# Reading side-chain swaps in a minibinder against a CheW-like protein

The target is a CheW-like domain-containing protein from Methylocystaceae: MTQTQRDANGRRRQGDTGKEQSRNFTIKVRGQTFGLPVECVKTIFHIEQVTPVPLAPREIAGLANLRGRIVTALRLDRCLDIDEGDRSDSNLAVCIEHNGERYALLIDETGDVVTCEEDDRILCPTHVGQQFVDATNACYRLDDDFLPILDIAALVRRLSRPGESGGRDGHSRDASRGVD

The starting binder is a 63-residue miniprotein: SNRIRELMKQQVFPEKDLKVAILRHVGYYIIVFEQGKNIRVVPKAFERFSQAEKEFYRLTAKI

A model of the two together, with the target as the first chain:
């Protein structure tokens, strides 16, 4: 057990049963390429104005208008704890949808749609920080590089619950909130 | 909830192309003015809905 692929289905022969593929839209943030599941991506746009929100965590750039709707703009570099270095001049954003809500992820560049095969799944590099690990749910080898896949659900969940209500709005632990 | 932003209350003023809303945003309540494509946020976050609602009524009464 020198390596356990947390995301691999280790007993499957990916080559033979391996129509197991995922399609991911690539983006670049602070020089690192990430994948977004294509089914989450709605559009690419430039934000005209980001309006700050008081007391928002540093991962929140603010509110933006996307075709007449307010969306929360997220500093993806800060969500991943890779925002060291020069500031981005870009207001480029990818609009993603999660549970019927739309969010704008601030990015540096867009890429292409790539097909990722389970045979190429690997563990993410060990030198990345915990926020990076917590925000990704898969990593694929690409030639001389790695493609971590963003876990949108985890990212949204972390930011939507800054320790206030552990699952109260979501589910079954409502009664336990008053106990502790 | 699994949402970073939730609409809690709103009032529309069509003659002014204006919407005023209370949003629950990342564990705080904020008041947002939306006019056309312009977004303004009251520069105070409230810990409780009732606090935001009191300010909401104060601000909208002036409209």
């Amino acid at each position: 057990m020198t390596q356990t692929q947390r995301d691999a289905n280790g007993r499957r022969r990916q080559g033979d049963t391996g129509k197991e593929q995922s399609r991911n839209f690539t983006i670049k943030v602070r020089g690192q390429t990430f994948g977004l599941p294509v089914e989450c991506v709605k559009t690419i746009f430039h934000i005209e104005q980001v309006t700050p929100v008081p007391l928002a965590p540093r991962e929140i750039a603010g509110l933006a208008n996307l075709r007449g709707r307010i969306v929360t703009a997220l500093r993806l570099d800060r969500c991943l704890d890779i925002d060291e270095g020069d500031r981005s001049d870009s207001n480029l954003a990818v609009c993603i949808e999660h549970n019927g809500e739309r969010y704008a992820l601030l990015i540096d560049e867009t890429g292409d749609v790539v097909t990722c095969e389970e045979d190429d799944r690997i563990l993410c590099p060990t030198h990345v920080g915990q926020q990076f690990v917590d925000a990704t749910n898969a990593c694929y080898r690409l030639d001389d590089d790695f493609l971590p896949i963003l876990d949108i659900a985890a990212l949204v969940r972390r930011l939507s619950r800054p320790g206030e209500s552990g699952g109260r709005d979501g589910h079954s632990r409502d009664a336990s909130r008053g106990v502790d | 909830s699994n949402r970073i932003r939730e609409l809690m209350k709103q009032q529309v003023f069509p003659e002014k192309d204006l919407k005023v809303a209370i949003l629950r945003h990342v564990g705080y309540y904020i008041i947002v003015f939306e006019q056309g494509k312009n977004i303004r946020v009251v520069p105070k976050a409230f810990e409780r809905f009732s606090q935001a609602e009191k300010e909401f009524y104060r601000l909208t009464a002036k409209i």

The site spans a stretch of the target from Glu48 to Leu74, a patch around Asn99, Glu101 and Tyr103, and a helix bearing Val156, Leu159 and Ser160. The binder meets it with its N-terminus, four strands and their adjoining loops.

Every structure and every effect on binding here comes from computation, not experiment. Swaps are always in the binder, and each variant is compared with its parent, the best design up to that point.

## E6K + V26S

Q: What follows from E6K in the first strand together with V26S in a loop?

A: The modelled interface deteriorates sharply, and both swaps are dropped. The variant cannot be placed reliably on the target. In the parent, Glu6 has no consistent contact, while Val26 rests against target Pro57 and Ile60. Replacing that nonpolar side chain with a small polar one is the likelier cause, though the charge reversal at position 6 may contribute.

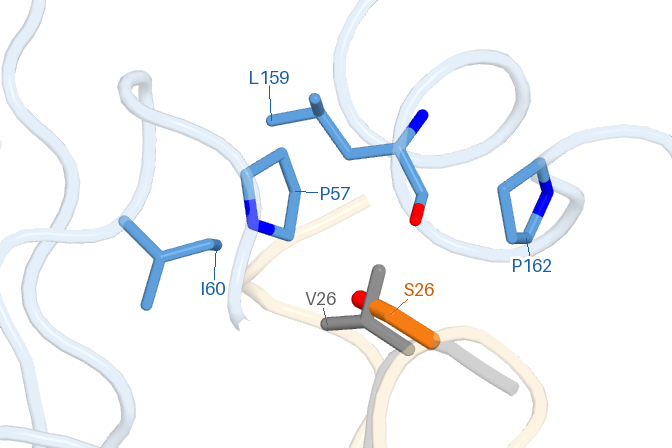
V26S near target Pro57, Ile60, Leu159 and Pro162, with the variant laid onto the parent's pose, the old side chain gray, the new one orange and target residues blue. Each close-up shows one of several predicted models, with close polar atoms joined by dashes; some don't hold up in repeat predictions, and the text doesn't count them.

## E34Y + N38H

Q: How do E34Y and N38H, in the third and fourth strands, fare?

A: Computed binding goes down, so the parent stays. Tyr34 lies against target Ile70 as the glutamate did, and His38, like the asparagine, only grazes target Gln49. The rings add no contact, and binder Ile4 loses touch with target Ser160. These small differences do not clearly explain the decline.

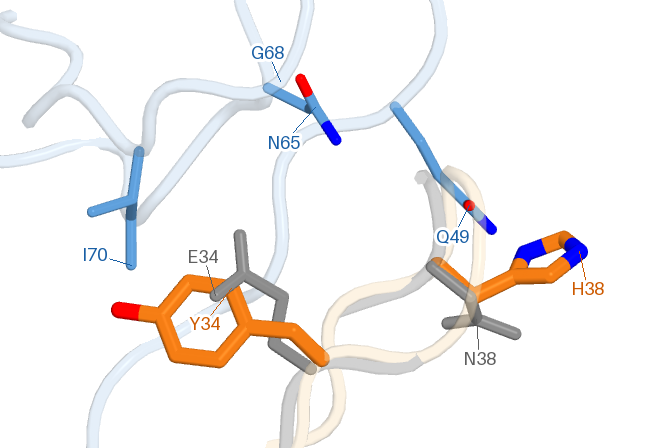
E34Y + N38H beside target Gln49, Asn65, Gly68 and Ile70.

## N2D + E34Q

Q: What happens with N2D near the N-terminus and E34Q in the third strand?

A: This variant ranks higher and becomes the parent. Gln34 keeps the packing on target Ile70 and adds a hydrogen bond to the backbone of target Gly68. An amide can donate such a bond, which a charged glutamate cannot. Asp2 remains peripheral, though it now brushes target Arg157, and binder Ile39 gains a backbone hydrogen bond to target Gln49. Either swap could be responsible.

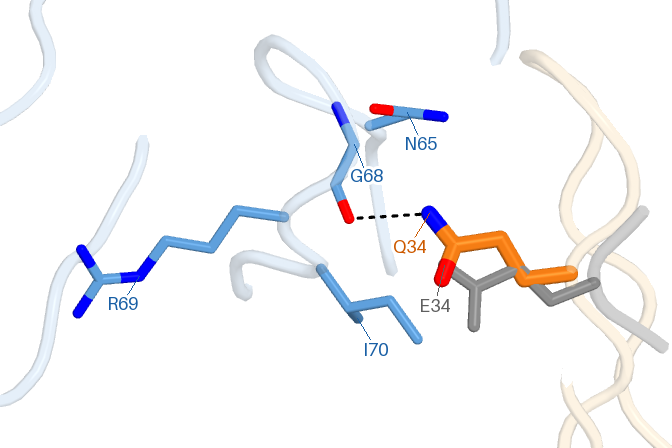
E34Q beside target Asn65, Gly68, Arg69 and Ile70.

## A45G

Q: What does A45G do in the loop after the fourth strand?

A: The modelled interface deteriorates, and alanine is kept. Its methyl group sits against target Pro54 and Leu55, which glycine hardly reaches. Elsewhere, binder Arg5 gains a backbone hydrogen bond to target Glu101, but the Ile4 contact with target Ser160 and the Ile39 bond to target Gln49 disappear. This lone swap suggests that even one methyl matters here, perhaps also because glycine loosens the loop.

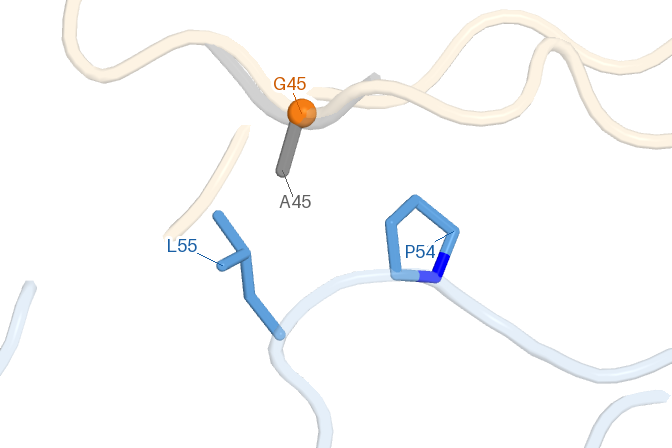
A45G near target Pro54 and Leu55, with the parent binder laid onto the new pose.

## H25F

Q: How does H25F in the second strand compare with the parent?

A: Computed binding goes up, and Phe25 is carried forward. His25 packs against target Val53 and Ile60, and phenylalanine reaches Ala56 as well. A wholly nonpolar ring probably suits these side chains better than a polar imidazole does. Binder Tyr28 also gains hydrogen bonds to the target backbone at Pro54, Leu55 and Ala56. The gain comes despite Ile30 and Ala45 slipping off target Pro54 and Ile39 losing its bond to target Gln49.

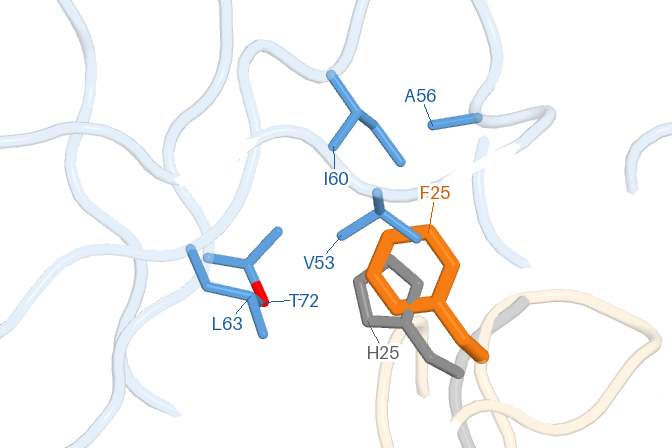
H25F among target Val53, Ala56, Ile60, Leu63 and Thr72.

## I4F + E47M

Q: What is the effect of two loop swaps, I4F and E47M?

A: The variant ranks far lower and is set aside. Ile4 nestles against target Tyr103, Val156, Leu159 and Ser160. Phe4 keeps Tyr103 and Leu159 but trades the other two for Ile60 and Thr72, while binder Arg3 loses its salt bridge to target Glu101. The ring may be too bulky to sit where isoleucine does. Position 47 makes only glancing contacts, with the target's C-terminal region before and Leu55 after, but its share of the loss is unknown.

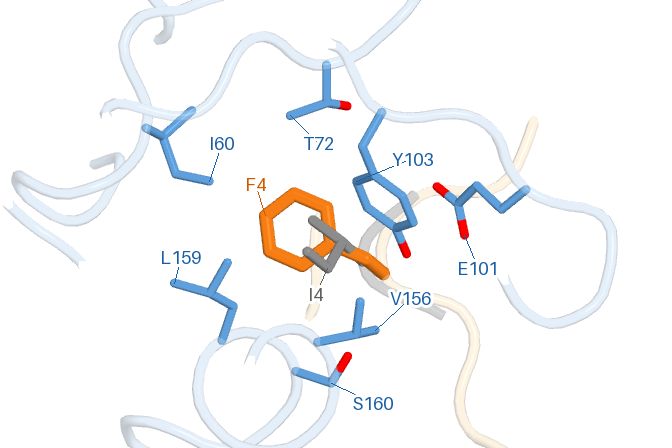
I4F among target Ile60, Thr72, Glu101, Tyr103, Val156, Leu159 and Ser160.

## F25I + Y28W

Q: Where do F25I and Y28W, in neighboring strands, leave the design?

A: Computed binding is about the same, and the parent is retained. Ile25 holds target Val53 but not Ala56 or Ile60. Trp28 still leans on target Leu55, without tyrosine's backbone hydrogen bonds, and binder Arg5 loses a bond to target Thr72. In return, Ile30 and Ala45 regain target Pro54, and Gln34 bonds to target Asn65. The gains and losses may cancel.

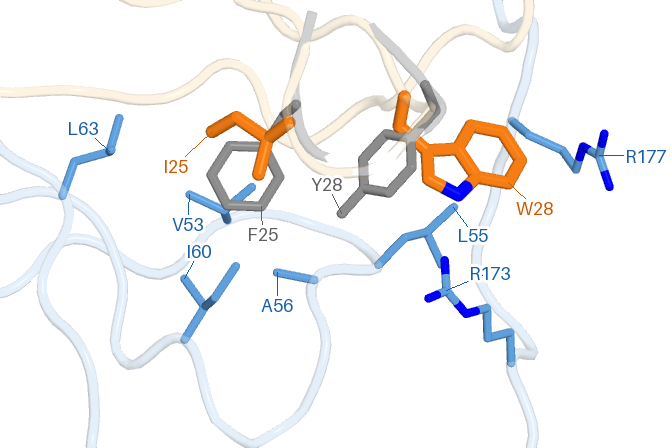
F25I + Y28W with target Val53, Leu55, Ala56, Ile60, Leu63, Arg173 and Arg177.

## D2N + A45P

Q: What comes of restoring asparagine with D2N while adding A45P?

A: The variant ranks lower, so neither swap is kept. In this parent, Asp2 forms a salt bridge with target Arg161, whereas neutral Asn2 only skims Val156 and Ser160. Pro45 adds target Pro54 to alanine's Leu55 contact, and Gln34 bonds to target Asn65, but binder Tyr28 loses its bond to the Leu55 backbone. The missing charge is a plausible cause, as is proline's constraint on the loop.

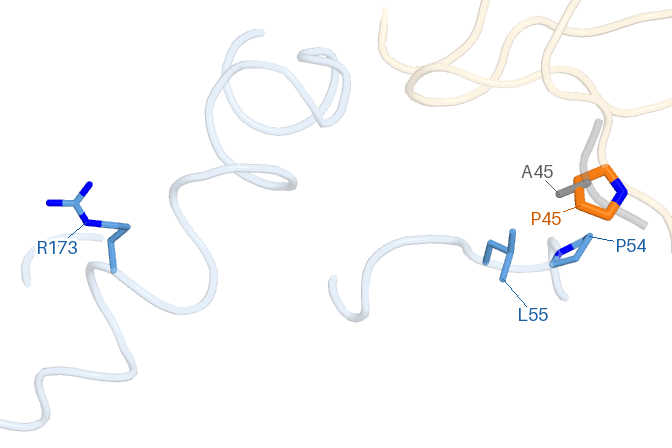
A45P near target Pro54, Leu55 and Arg173.

## R5K + Y28R

Q: How does the design respond to R5K in the first strand and Y28R in the third?

A: The modelled interface improves, making this the new parent. Lys5 preserves arginine's packing on target Ile70, its hydrogen bond to that residue's backbone and its salt bridge to target Glu101, giving up only the Thr72 bond. Arg28 lies against target Leu55 without tyrosine's hydrogen bonds, so those appear dispensable. Binder Phe25 exchanges target Ala56 for Leu63 and Thr72. Better seating of that ring may explain the gain, but neither swap can take sole credit.

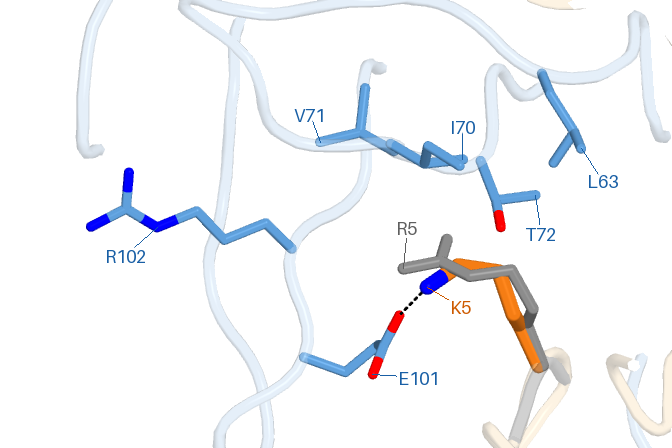
R5K beside target Leu63, Ile70, Val71, Thr72, Glu101 and Arg102.

## K5F + I39V

Q: What do K5F and I39V do in the first and fourth strands?

A: Computed binding goes down, and the parent stands. Phe5 loses the salt bridge to target Glu101 and both the packing and the hydrogen bond at Ile70. Ile39 spans target Thr51, Leu63, Ala64, Asn65 and Ile70. Valine, one carbon shorter, packs only against Asn65, though the backbone bond to Thr51 survives. Binder Gly36 gains a bond to Asn65, and Ile4 loses target Val156. Both swaps thin the interface, so both may contribute.

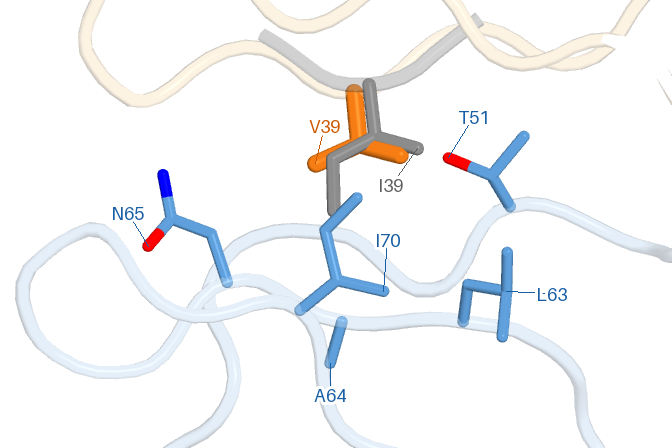
I39V among target Thr51, Leu63, Ala64, Asn65 and Ile70.

## I4M + K5E

Q: How do the adjacent swaps I4M and K5E turn out?

A: The modelled interface deteriorates, and both are discarded. Met4 keeps most of isoleucine's contacts, exchanging target Ser160 for Leu74. Glu5 bonds to target Thr72 but leaves Ile70 and puts a negative charge next to target Glu101. Repulsion in place of a salt bridge is the likeliest explanation. New contacts from binder Asp2 to target Ser160 and from Arg3 to Glu101 do not make up the difference.

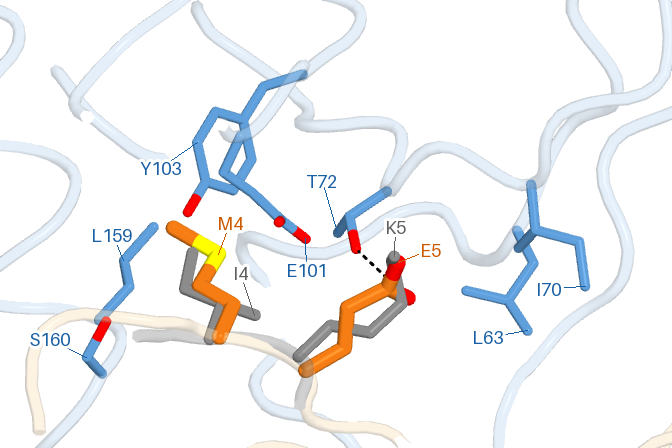
I4M + K5E with target Leu63, Ile70, Thr72, Glu101, Tyr103, Leu159 and Ser160.

## L23I + K44R

Q: What results from L23I in the second strand and K44R in a loop?

A: The ranking is essentially unchanged, so the parent stays. Leu23 only grazes target Leu63, and Ile23 has no lasting contact. Lysine and arginine at position 44 both just brush target Pro54. These swaps conserve the chemistry at positions that seem to contribute little.

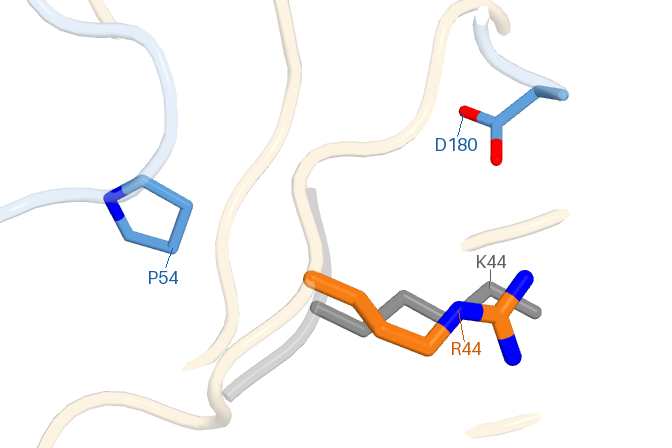
K44R with target Pro54 and Asp180.

## R3N + R40K

Q: What happens when R3N and R40K replace two arginines?

A: Computed binding holds steady, and neither swap is adopted. Asn3 makes a hydrogen bond to the backbone of target Asn99 just as Arg3 does, so that contact needs no positive charge. Lys40, like the arginine, sits at the fringe of target Thr51.

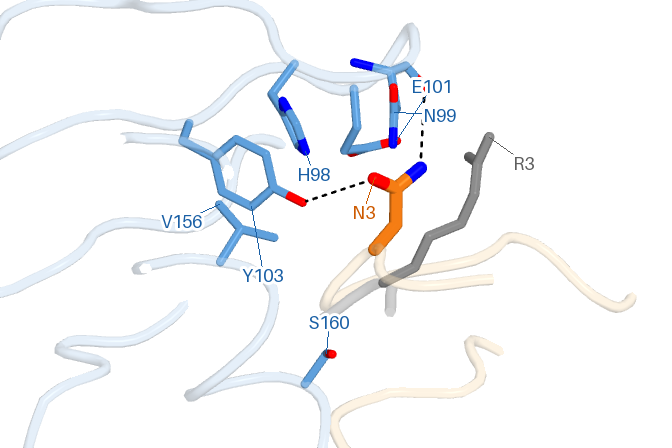
R3N near target His98, Asn99, Glu101, Tyr103, Val156 and Ser160.

## F25R + A45N

Q: How does F25R fare in combination with A45N?

A: Computed binding goes down steeply, and the parent is kept. No dependable binding pose emerges. In the parent, Phe25 lies among target Val53, Ile60, Leu63 and Thr72, while Ala45 touches Pro54 and Leu55. Arginine would bring a charge into the first of these largely nonpolar patches, and asparagine a polar amide onto the second. Either mismatch could unseat the binder.

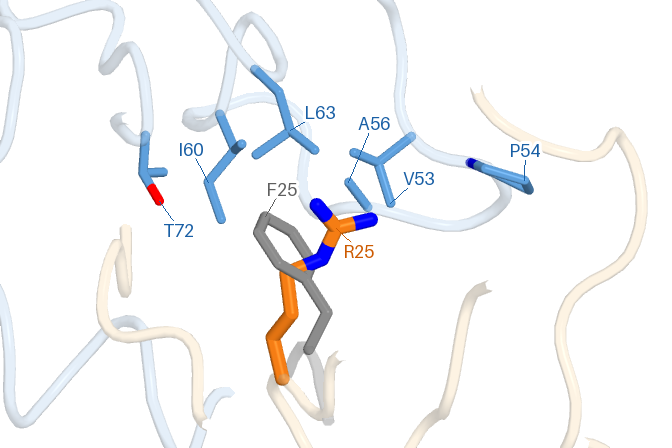
F25R near target Val53, Pro54, Ala56, Ile60, Leu63 and Thr72, with the variant laid onto the parent's pose.

## R3I + L23N

Q: What changes with R3I near the N-terminus and L23N in the second strand?

A: The variant ranks about level with the parent, which is retained. Ile3 gives up the bond to target Asn99 and just skims Ser160, while Asn23 loses leucine's faint touch on target Leu63. Binder Lys5 gains packing on Leu63 but loses its salt bridge to target Glu101. Positions 3 and 23 look tolerant, and that salt bridge appears replaceable in this setting.

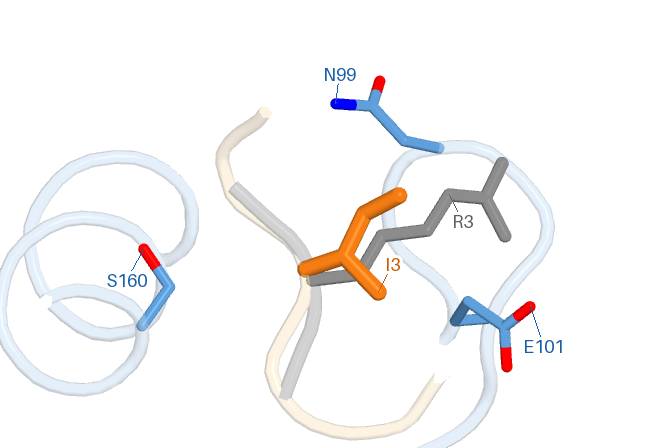
R3I near target Asn99, Glu101 and Ser160.

## R40N

Q: What does R40N do on its own in the fourth strand?

A: The modelled interface neither improves nor deteriorates appreciably, and Arg40 stays. Both side chains make only marginal contact with target Thr51. As lysine was also tolerated, neither length nor charge seems important here.

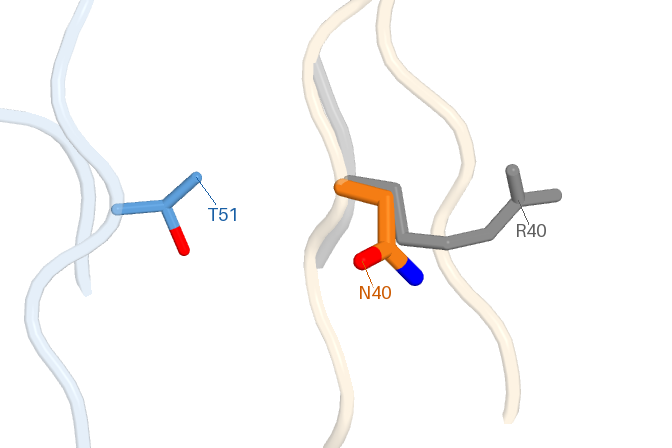
R40N beside target Thr51.

## The resulting design

The best design is the R5K + Y28R variant, which carries N2D + R5K + H25F + Y28R + E34Q relative to the start. It ranks far higher than the starting binder, and its interface is predicted with confidence.

Its sequence is: SDRIKELMKQQVFPEKDLKVAILRFVGRYIIVFQQGKNIRVVPKAFERFSQAEKEFYRLTAKI

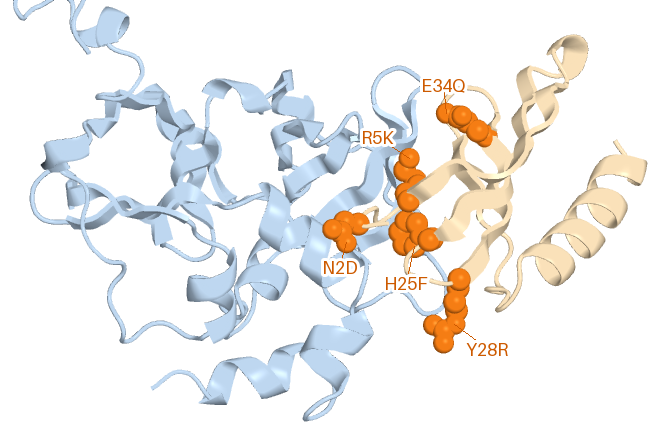
The whole final complex, with the target pale blue, the binder pale orange and the side chains that differ from the start as orange spheres.

## What this target wants from a binder

The predictions favor well-fitted nonpolar side chains at the core. Binder Phe25 covers target Val53, Ile60, Leu63 and Thr72, and it is the one gain traced to a single swap, although isoleucine is tolerated there alongside Trp28. Ile4 fits against target Tyr103 and the Val156–Ser160 stretch of helix, and Ile39 reaches from target Thr51 to Ile70. Val26 covers target Pro57, and the small Ala45 meets Pro54 and Leu55. Ile30, Val32 and Val41 add packing but are untested.

Around that core, the models favor a long, positive side chain at binder position 5, lying along target Ile70 near Glu101. They also favor glutamine at 34, bonding to the target Gly68 backbone, and aspartate at 2, near target Arg157 and Arg161, though these preferences rest on paired swaps. Position 28 accepts several large side chains against target Leu55, while positions 3, 23, 40 and 44 seem to offer latitude.

Glycine at 45 lowers predicted binding by itself. On the evidence of paired swaps, the predictions also argue against phenylalanine at 4, an acidic or aromatic residue at 5, a charge at 25, serine at 26, tyrosine at 34, a shorter side chain at 39, and proline or asparagine at 45.